# Fitting a nanobody to a Pseudomonas ABM domain

A surface that mixes oily and charged side chains poses a double problem: a binder has to cover the nonpolar groups without stranding the polar ones away from water. This site, on an ABM domain-containing protein from Pseudomonas, had both kinds, spread over helices and neighbouring strands. A series of nanobody variants was ranked against it, each made from the best design so far. All structures and effects on binding came from computer predictions, with nothing measured.

Target sequence: MLMQTHITVLDAPPGRCEELGGYLRDLLEPVRGLEGCVAFELHRDRQRWQLLGSWRSNADLDRYFHAPLLQEVLDSAWRSGAIQHLESRAA

Starting nanobody: EVQLVESGGGLVQPGGSLRLSCAASGFLFSFYVMSWVRQAPGKGLEWIGRINPLGTTKYNPSLQSLVTISRDNSKNTLYLQMNSLRAEDTATYYCARGASENIPDLDYWGQGTTVTVSS

Predicted starting complex, target first:
């Protein structure tokens, strides 16, 4: 089985890193419950957050991108100004 | 407010090529799957394909050889490249937010840009 590994890197504006972390922690349990999620972790590297996900297939990863909670949480963080930069890539 | 604005349509000769653009605003474009859909005059909607945030595409098999979907997340822009155009490719082309091949599940739509393929 070839797992699909995905990383999302997020930066907050100065002074708002913990606020952004609060948004991101709300994703952990719901995303881990999605079909095909092998692992989903939140890591902090200095002032930068990283979401690391491992998925059974590309179809499962696509389902993650459409998850309503993911969209709601990230849109809320973005609209509040807590996301200064977001990058996603294959890990 | 979510907005999707298509551009690049127009008159093109058979065998020609055309690149359509879709400018997105009001949402976190770089994290959404986006689709292209078209509607020929007097016909129903036809899903063309989709592209996820990482650039992975899926196409309607009947159109796969004619189209290429791409995106530039830094510019909040979605693209549709069409090649070897024929008269039956005359249609209004829409960008839409979402991955669903079930067209009613796409939640936000542009107003469309019209492509006419004629001699």

Residues are numbered sequentially along each chain, not by an antibody scheme. CDR1, CDR2 and CDR3 are the nanobody's binding loops.

## 1. Leu54Phe

Leu54Phe, in CDR2, scored below the starting design. The leucine had rested against the target's His6, Phe65, Ser88 and Arg89, whereas the phenylalanine candidate could not be placed reliably on the target. A broad, rigid ring may have been awkward in a space that suited a smaller aliphatic side chain.

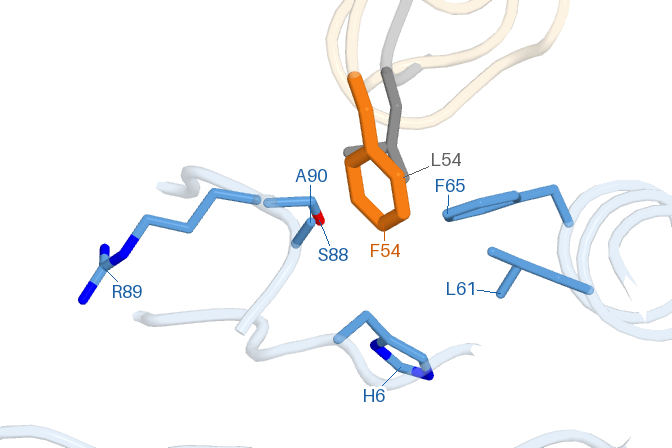
Leu54Phe, with the old side chain in gray, the new one in orange and target residues, including His6, Phe65, Ser88 and Arg89, in blue. Throughout, dashed lines are the polar contacts of just the one model drawn; the description keeps to bonds found in a majority of the models.

## 2. Pro53Leu

With Pro53Leu, the nanobody was expected to be a weaker binder than the start. This CDR2 proline had lain against the target's Phe65, and its replacement left no dependable model of the complex. Leucine is also nonpolar, so proline's compact shape or its restraint on the backbone probably mattered.

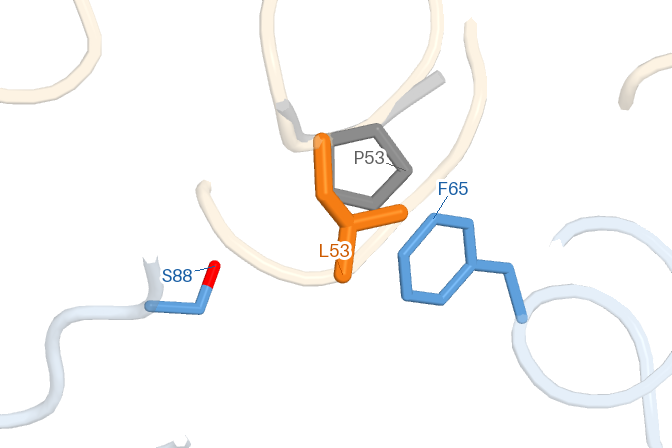
Pro53Leu beside target residues Phe65 and Ser88.

## 3. Leu28Arg/Asn52Arg

The pair Leu28Arg/Asn52Arg scored far below the start. Leu28 in CDR1 had touched the target's Trp78, and Asn52 in CDR2 its Phe65. With two long, positively charged side chains in their place, the binding arrangement became uncertain. Burying charge against aromatic surfaces may have been costly, but neither substitution could be blamed alone.

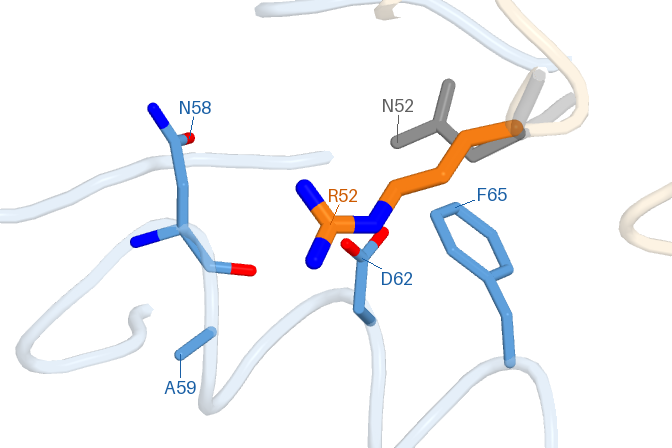
Asn52Arg, overlaid on the earlier design's pose, with target residues Asn58, Ala59, Asp62 and Phe65.

## 4. Asn52Asp

Asn52Asp was expected to give a much weaker binder than the start. Asparagine had sat against the target's Phe65, and no trustworthy complex emerged with aspartate. The two side chains are nearly the same shape, which pointed to chemistry: aspartate lacks the amide's hydrogen-bond donor, and its charge may have repelled the target's nearby Asp62.

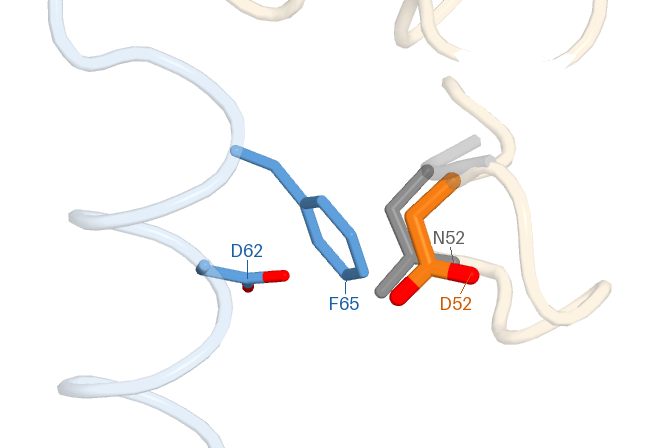
Asn52Asp with the target's Asp62 and Phe65.

## 5. Val33Glu

The candidate carrying Val33Glu scored far below the start, which remained the best design so far. Valine at this CDR1 position had leaned on the target's His66, while the glutamate variant found no convincing placement. Its longer, charged side chain may have been hard to accommodate close to the target's acidic Asp62.

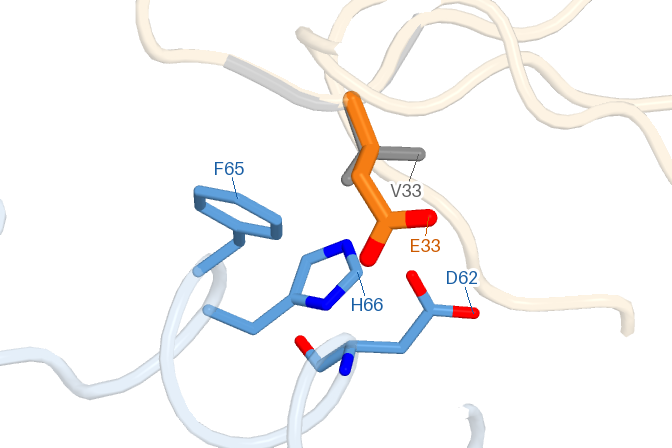
Val33Glu, superimposed on the earlier design's pose, with target residues Asp62, Phe65 and His66.

## 6. Leu54Ile/Ala99Gly

Leu54Ile/Ala99Gly scored above the start, and both substitutions were carried forward. Isoleucine kept leucine's contacts with the target's Phe65 and Arg89 but, in this model, not those with His6 and Ser88. In CDR3, alanine had pressed on the target's His66, which glycine only grazed.

These reduced contacts did not explain the gain. Isoleucine's branching or glycine's flexibility could have helped the loops settle, but their effects were not separated.

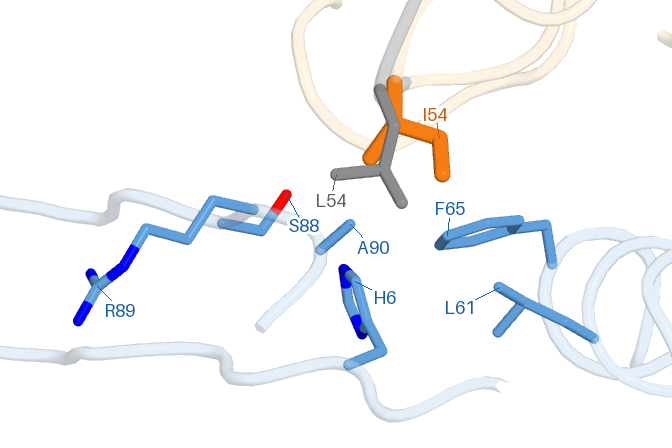
Leu54Ile among target residues including His6, Phe65, Ser88 and Arg89.

## 7. Phe31Tyr

Phe31Tyr was expected to make a stronger binder than candidate 6, and it was kept. The CDR1 phenylalanine had nestled among the target's His6, Thr8, Phe65, Leu70, Leu74, Leu86 and Ser88, where helices meet strands. Tyrosine preserved most of that packing, reached the target's Tyr64 and formed hydrogen bonds with both Thr8 and Tyr64.

Burying a hydroxyl usually costs energy unless it finds partners to replace water. This largely nonpolar pocket appeared to supply them.

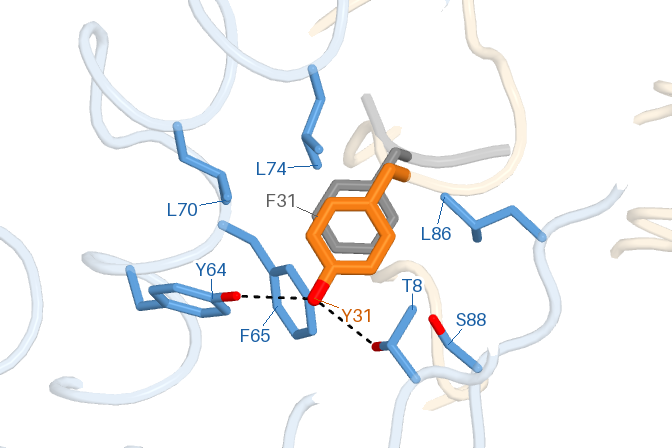
Phe31Tyr with target residues including Thr8, Tyr64, Phe65, Leu70, Leu74 and Leu86.

## 8. Pro53Gly

Pro53Gly scored far below the best design so far, now candidate 7. The substitution removed the ring that had met the target's Phe65, and the complex could no longer be modelled with confidence. Since leucine had also fared poorly here, proline probably provided both a snug contact and a stiffer CDR2.

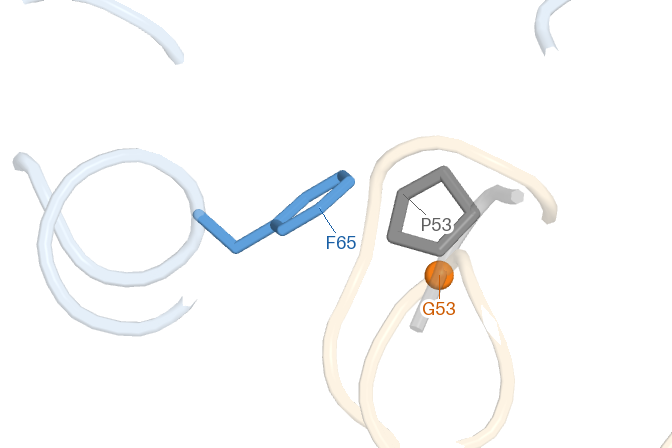
Pro53Gly next to the target's Phe65.

## 9. Phe27His/Leu28Ser

A much weaker binder than candidate 7 was expected from Phe27His/Leu28Ser. Position 27 in CDR1 only brushed the target's Trp78 before and after. Leu28, however, had covered the target's Leu74, Trp78 and Leu86, and serine made no lasting contact.

Elsewhere, the binder's Arg97 gained a salt bridge to the target's Asp75, while its Tyr31 and Tyr32 lost packing on Phe65 and Asp75, respectively. Losing the leucine seemed the likelier cause, though the pair did not isolate it.

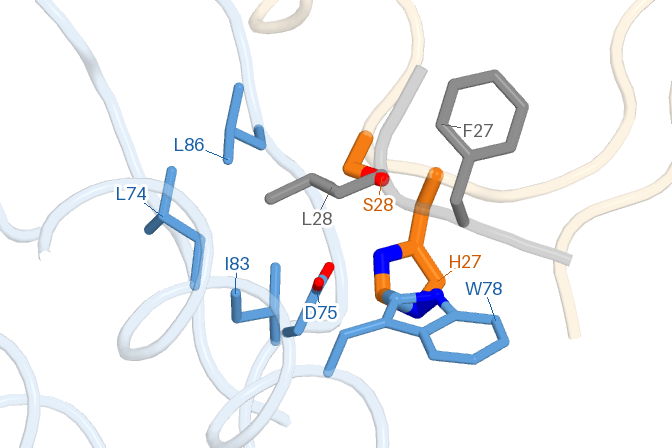
Phe27His/Leu28Ser with target residues Leu74, Asp75, Trp78, Ile83 and Leu86.

## 10. Ile54Asp

With Ile54Asp, the design scored far below candidate 7. In that candidate's model, isoleucine had touched the target's His6, Phe65, Ser88, Arg89 and Ala90; with aspartate, the nanobody's position was unresolved. A carboxylate is costly to strip of water and was probably a poor replacement for that nonpolar surface, even with an arginine nearby.

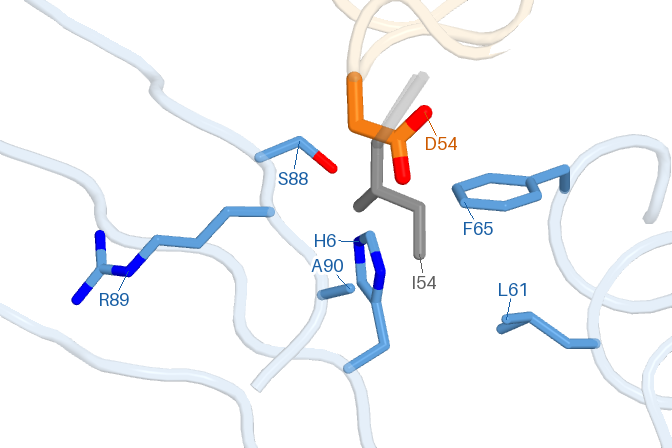
Ile54Asp with target residues including His6, Phe65, Arg89 and Ala90.

## 11. Val33Thr

Val33Thr scored about level with candidate 7 and was not adopted. Threonine, which has valine's branched shape, stayed against the target's His66 and added a hydrogen bond to it. Meanwhile, the binder's Tyr32 lost its packing on the target's Asp75, and its Arg50 lost a salt bridge to the target's Asp62. The gain and losses may have cancelled.

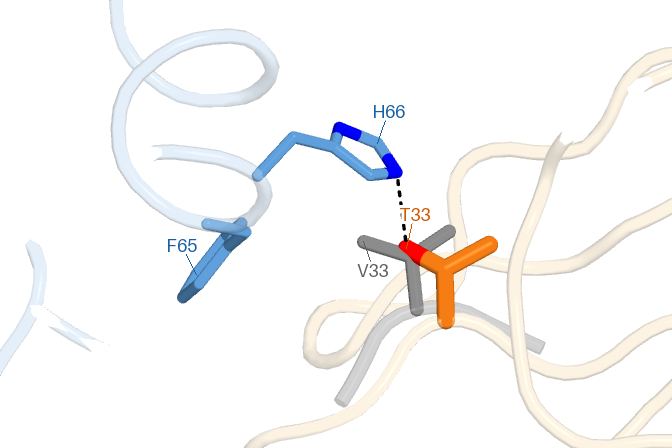
Val33Thr beside the target's Phe65 and His66.

## 12. Tyr32Pro

The Tyr32Pro candidate was expected to be a weaker binder than the best design so far. This CDR1 tyrosine had lain against the target's Gln71 and Asp75 and hydrogen-bonded to the latter; proline had no consistent partner.

The binder's Ser30 gained a hydrogen bond to the backbone of target Leu86, and its Arg50 reached target His66. However, its Leu28 left target Leu74, and its Tyr31 lost both packing and hydrogen bonding with target Thr8. Proline's constrained backbone may have shifted these neighbours.

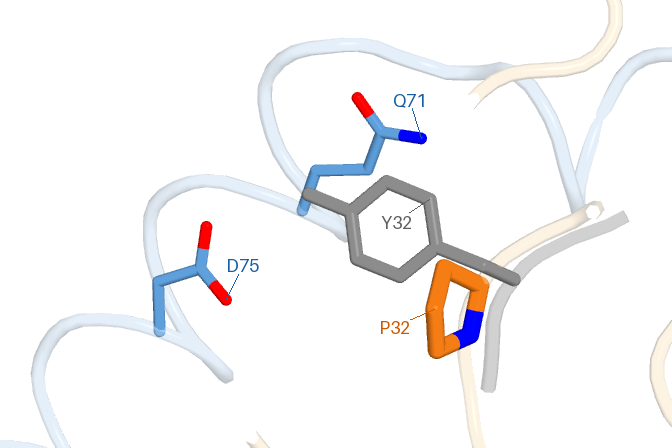
Tyr32Pro with target residues Gln71 and Asp75.

## 13. Tyr32Ser

Tyr32Ser scored far above candidate 7 and became the best design so far. Like proline, serine gave up the contacts with the target's Gln71 and Asp75 and formed no stable ones of its own. The gains lay elsewhere: the binder's Gly26 made a backbone hydrogen bond to target Trp78, its Tyr31 met target Ser88, and its Arg50 settled against target His66.

A small residue without proline's backbone restrictions may have let CDR1 seat better. A side chain that touches the target is not always worth keeping.

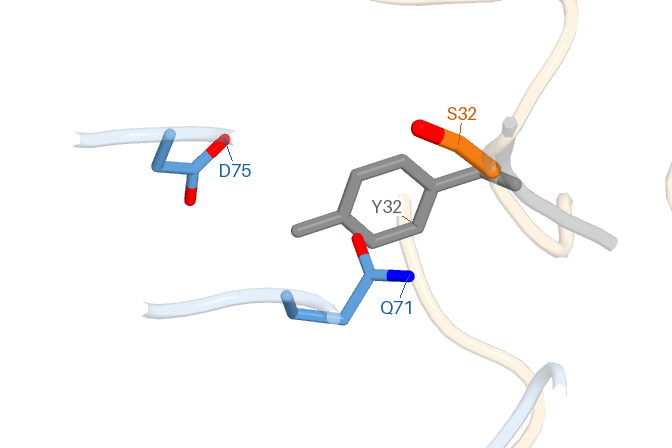
Tyr32Ser with target residues Gln71 and Asp75.

## 14. Leu28Asn

Leu28Asn was expected to yield a much weaker binder than candidate 13. Leucine had spanned a hydrophobic patch formed by the target's Leu74, Trp78, Ile83 and Leu86, of which asparagine reached only Trp78. The two residues are similar in size, so the patch seemed to need a nonpolar partner, consistent with the earlier pairs that put arginine or serine here.

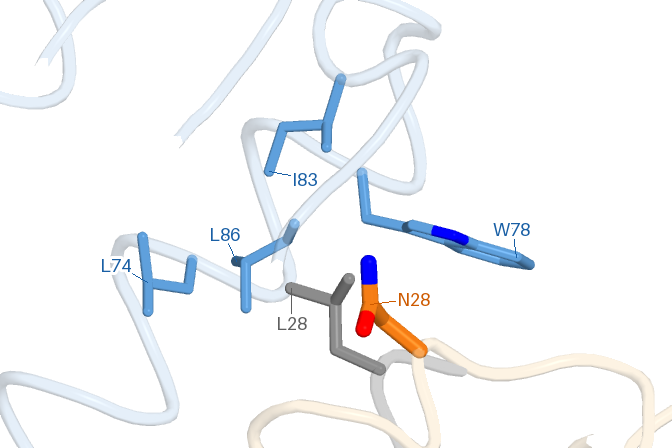
Leu28Asn with the target's Leu74, Trp78, Ile83 and Leu86.

## 15. Val33Phe

Val33Phe scored far below the best design so far. Phenylalanine retained valine's contacts with the target's Phe65 and His66 and extended to Asp62. But the binder's Gly26 lost its hydrogen bond to target Trp78, its Leu28 parted from target Ile83, and its Arg50 from target His66. The larger ring may have propped the surfaces apart, whereas valine-sized threonine had been tolerated.

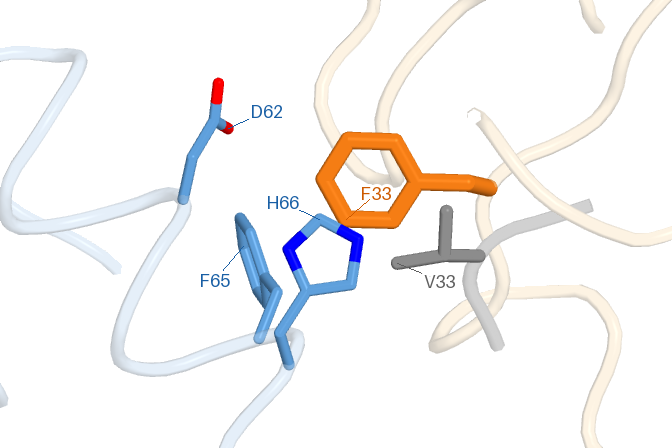
Val33Phe beside target residues Asp62, Phe65 and His66.

## 16. Gly26Phe/Tyr31Leu

With Gly26Phe/Tyr31Leu, the nanobody was expected to be a far weaker binder than candidate 13. Position 26 kept its backbone hydrogen bond to the target's Trp78. Leucine at 31 gained a backbone hydrogen bond to target Gln71, but touched only Leu74 and Leu86 of the pocket that tyrosine had filled, and the bonds to Thr8 and Tyr64 disappeared. An underfilled pocket was the plausible cause, although a cost from Phe26 could not be excluded.

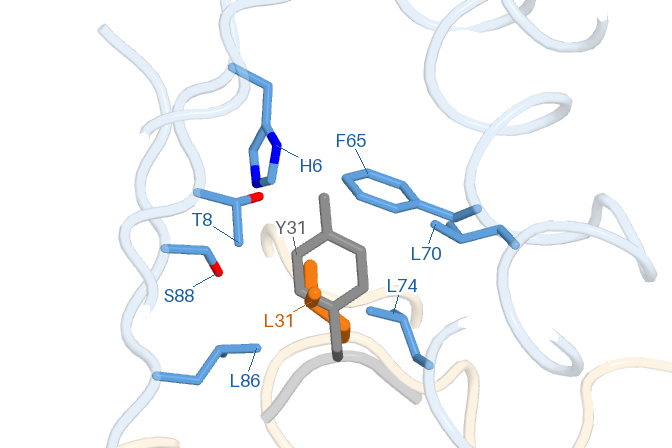
Tyr31Leu with target residues including Thr8, Phe65, Leu74 and Leu86.

## 17. Asn52Phe

The Asn52Phe variant scored far below candidate 13. There, asparagine had hydrogen-bonded to the target's Asp62 while resting on Phe65. Phenylalanine cannot make that bond, and its complex was too uncertain to interpret. Together with the aspartate result, this suggested a place for a small, neutral hydrogen-bond donor.

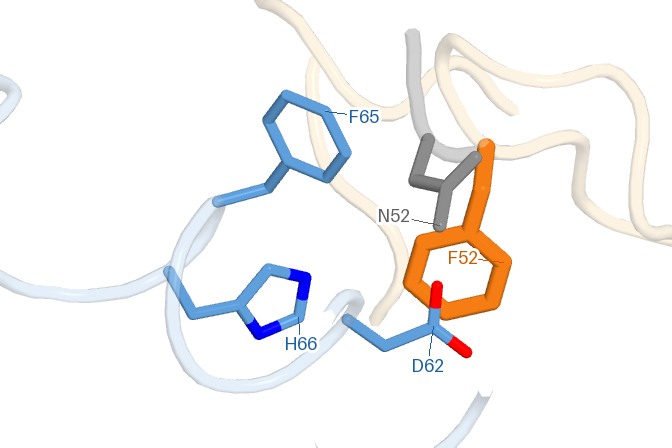
Asn52Phe with the target's Asp62, Phe65 and His66.

## 18. Ile54Tyr

Ile54Tyr was expected to produce a much weaker binder than candidate 13. Tyrosine kept the contacts that isoleucine had made there with the target's Leu61 and Phe65. It added packing on His6 and Arg89, plus hydrogen bonds to His6 and the Arg89 backbone. Across the interface, the binder's Tyr108 lost its hydrogen bond to target Arg79.

The local contacts did not account for so large a drop. As with phenylalanine here, aromatic bulk may have disturbed the overall fit.

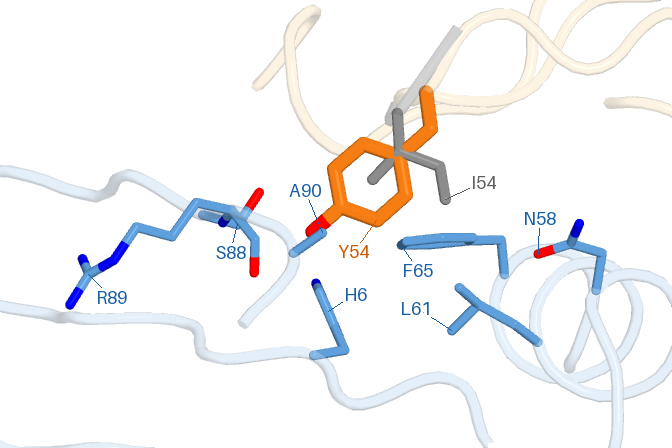
Ile54Tyr among target residues including His6, Leu61, Phe65 and Arg89.

## The best design and what the target wants

Candidate 13 was the best overall. It carried Phe31Tyr/Tyr32Ser/Leu54Ile/Ala99Gly, scored far above the start and had a confidently predicted interface.

Final nanobody: EVQLVESGGGLVQPGGSLRLSCAASGFLFSYSVMSWVRQAPGKGLEWIGRINPIGTTKYNPSLQSLVTISRDNSKNTLYLQMNSLRAEDTATYYCARGGSENIPDLDYWGQGTTVTVSS

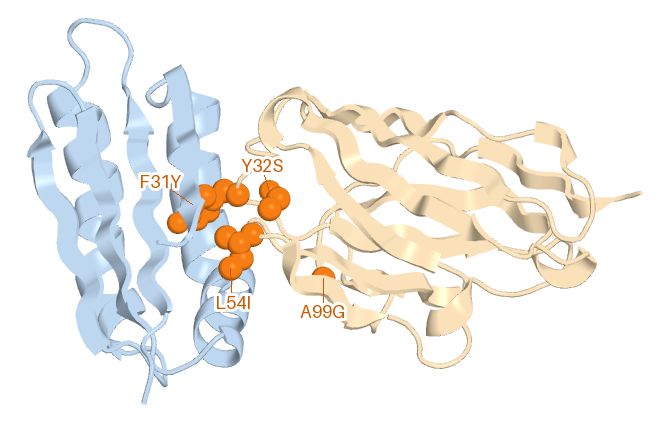
The whole final complex, with the target in pale blue, the binder in pale orange and side chains that differ from the start as orange spheres.

The predictions favored two anchors in the binder's CDR1: a nonpolar leucine at 28 for the target patch around Trp78, and a tyrosine at 31 to fill the pocket and hydrogen-bond to target Thr8 and Tyr64. Around the target's Phe65 and His66, they favored compact binder residues: valine or threonine at 33, asparagine at 52, proline at 53 and an aliphatic side chain such as isoleucine at 54. Polar links completed the modelled interface, joining the binder's Gly26 backbone, Asn52, Arg97 and Tyr108 to the target's Trp78, Asp62, Asp75 and Arg79, respectively.

At binder position 32, the predictions preferred a small serine that made no steady contact. They argued against proline there, polar residues at 28, and either negative charge or aromatic bulk at 33, 52 and 54, even where a larger side chain touched more of the target.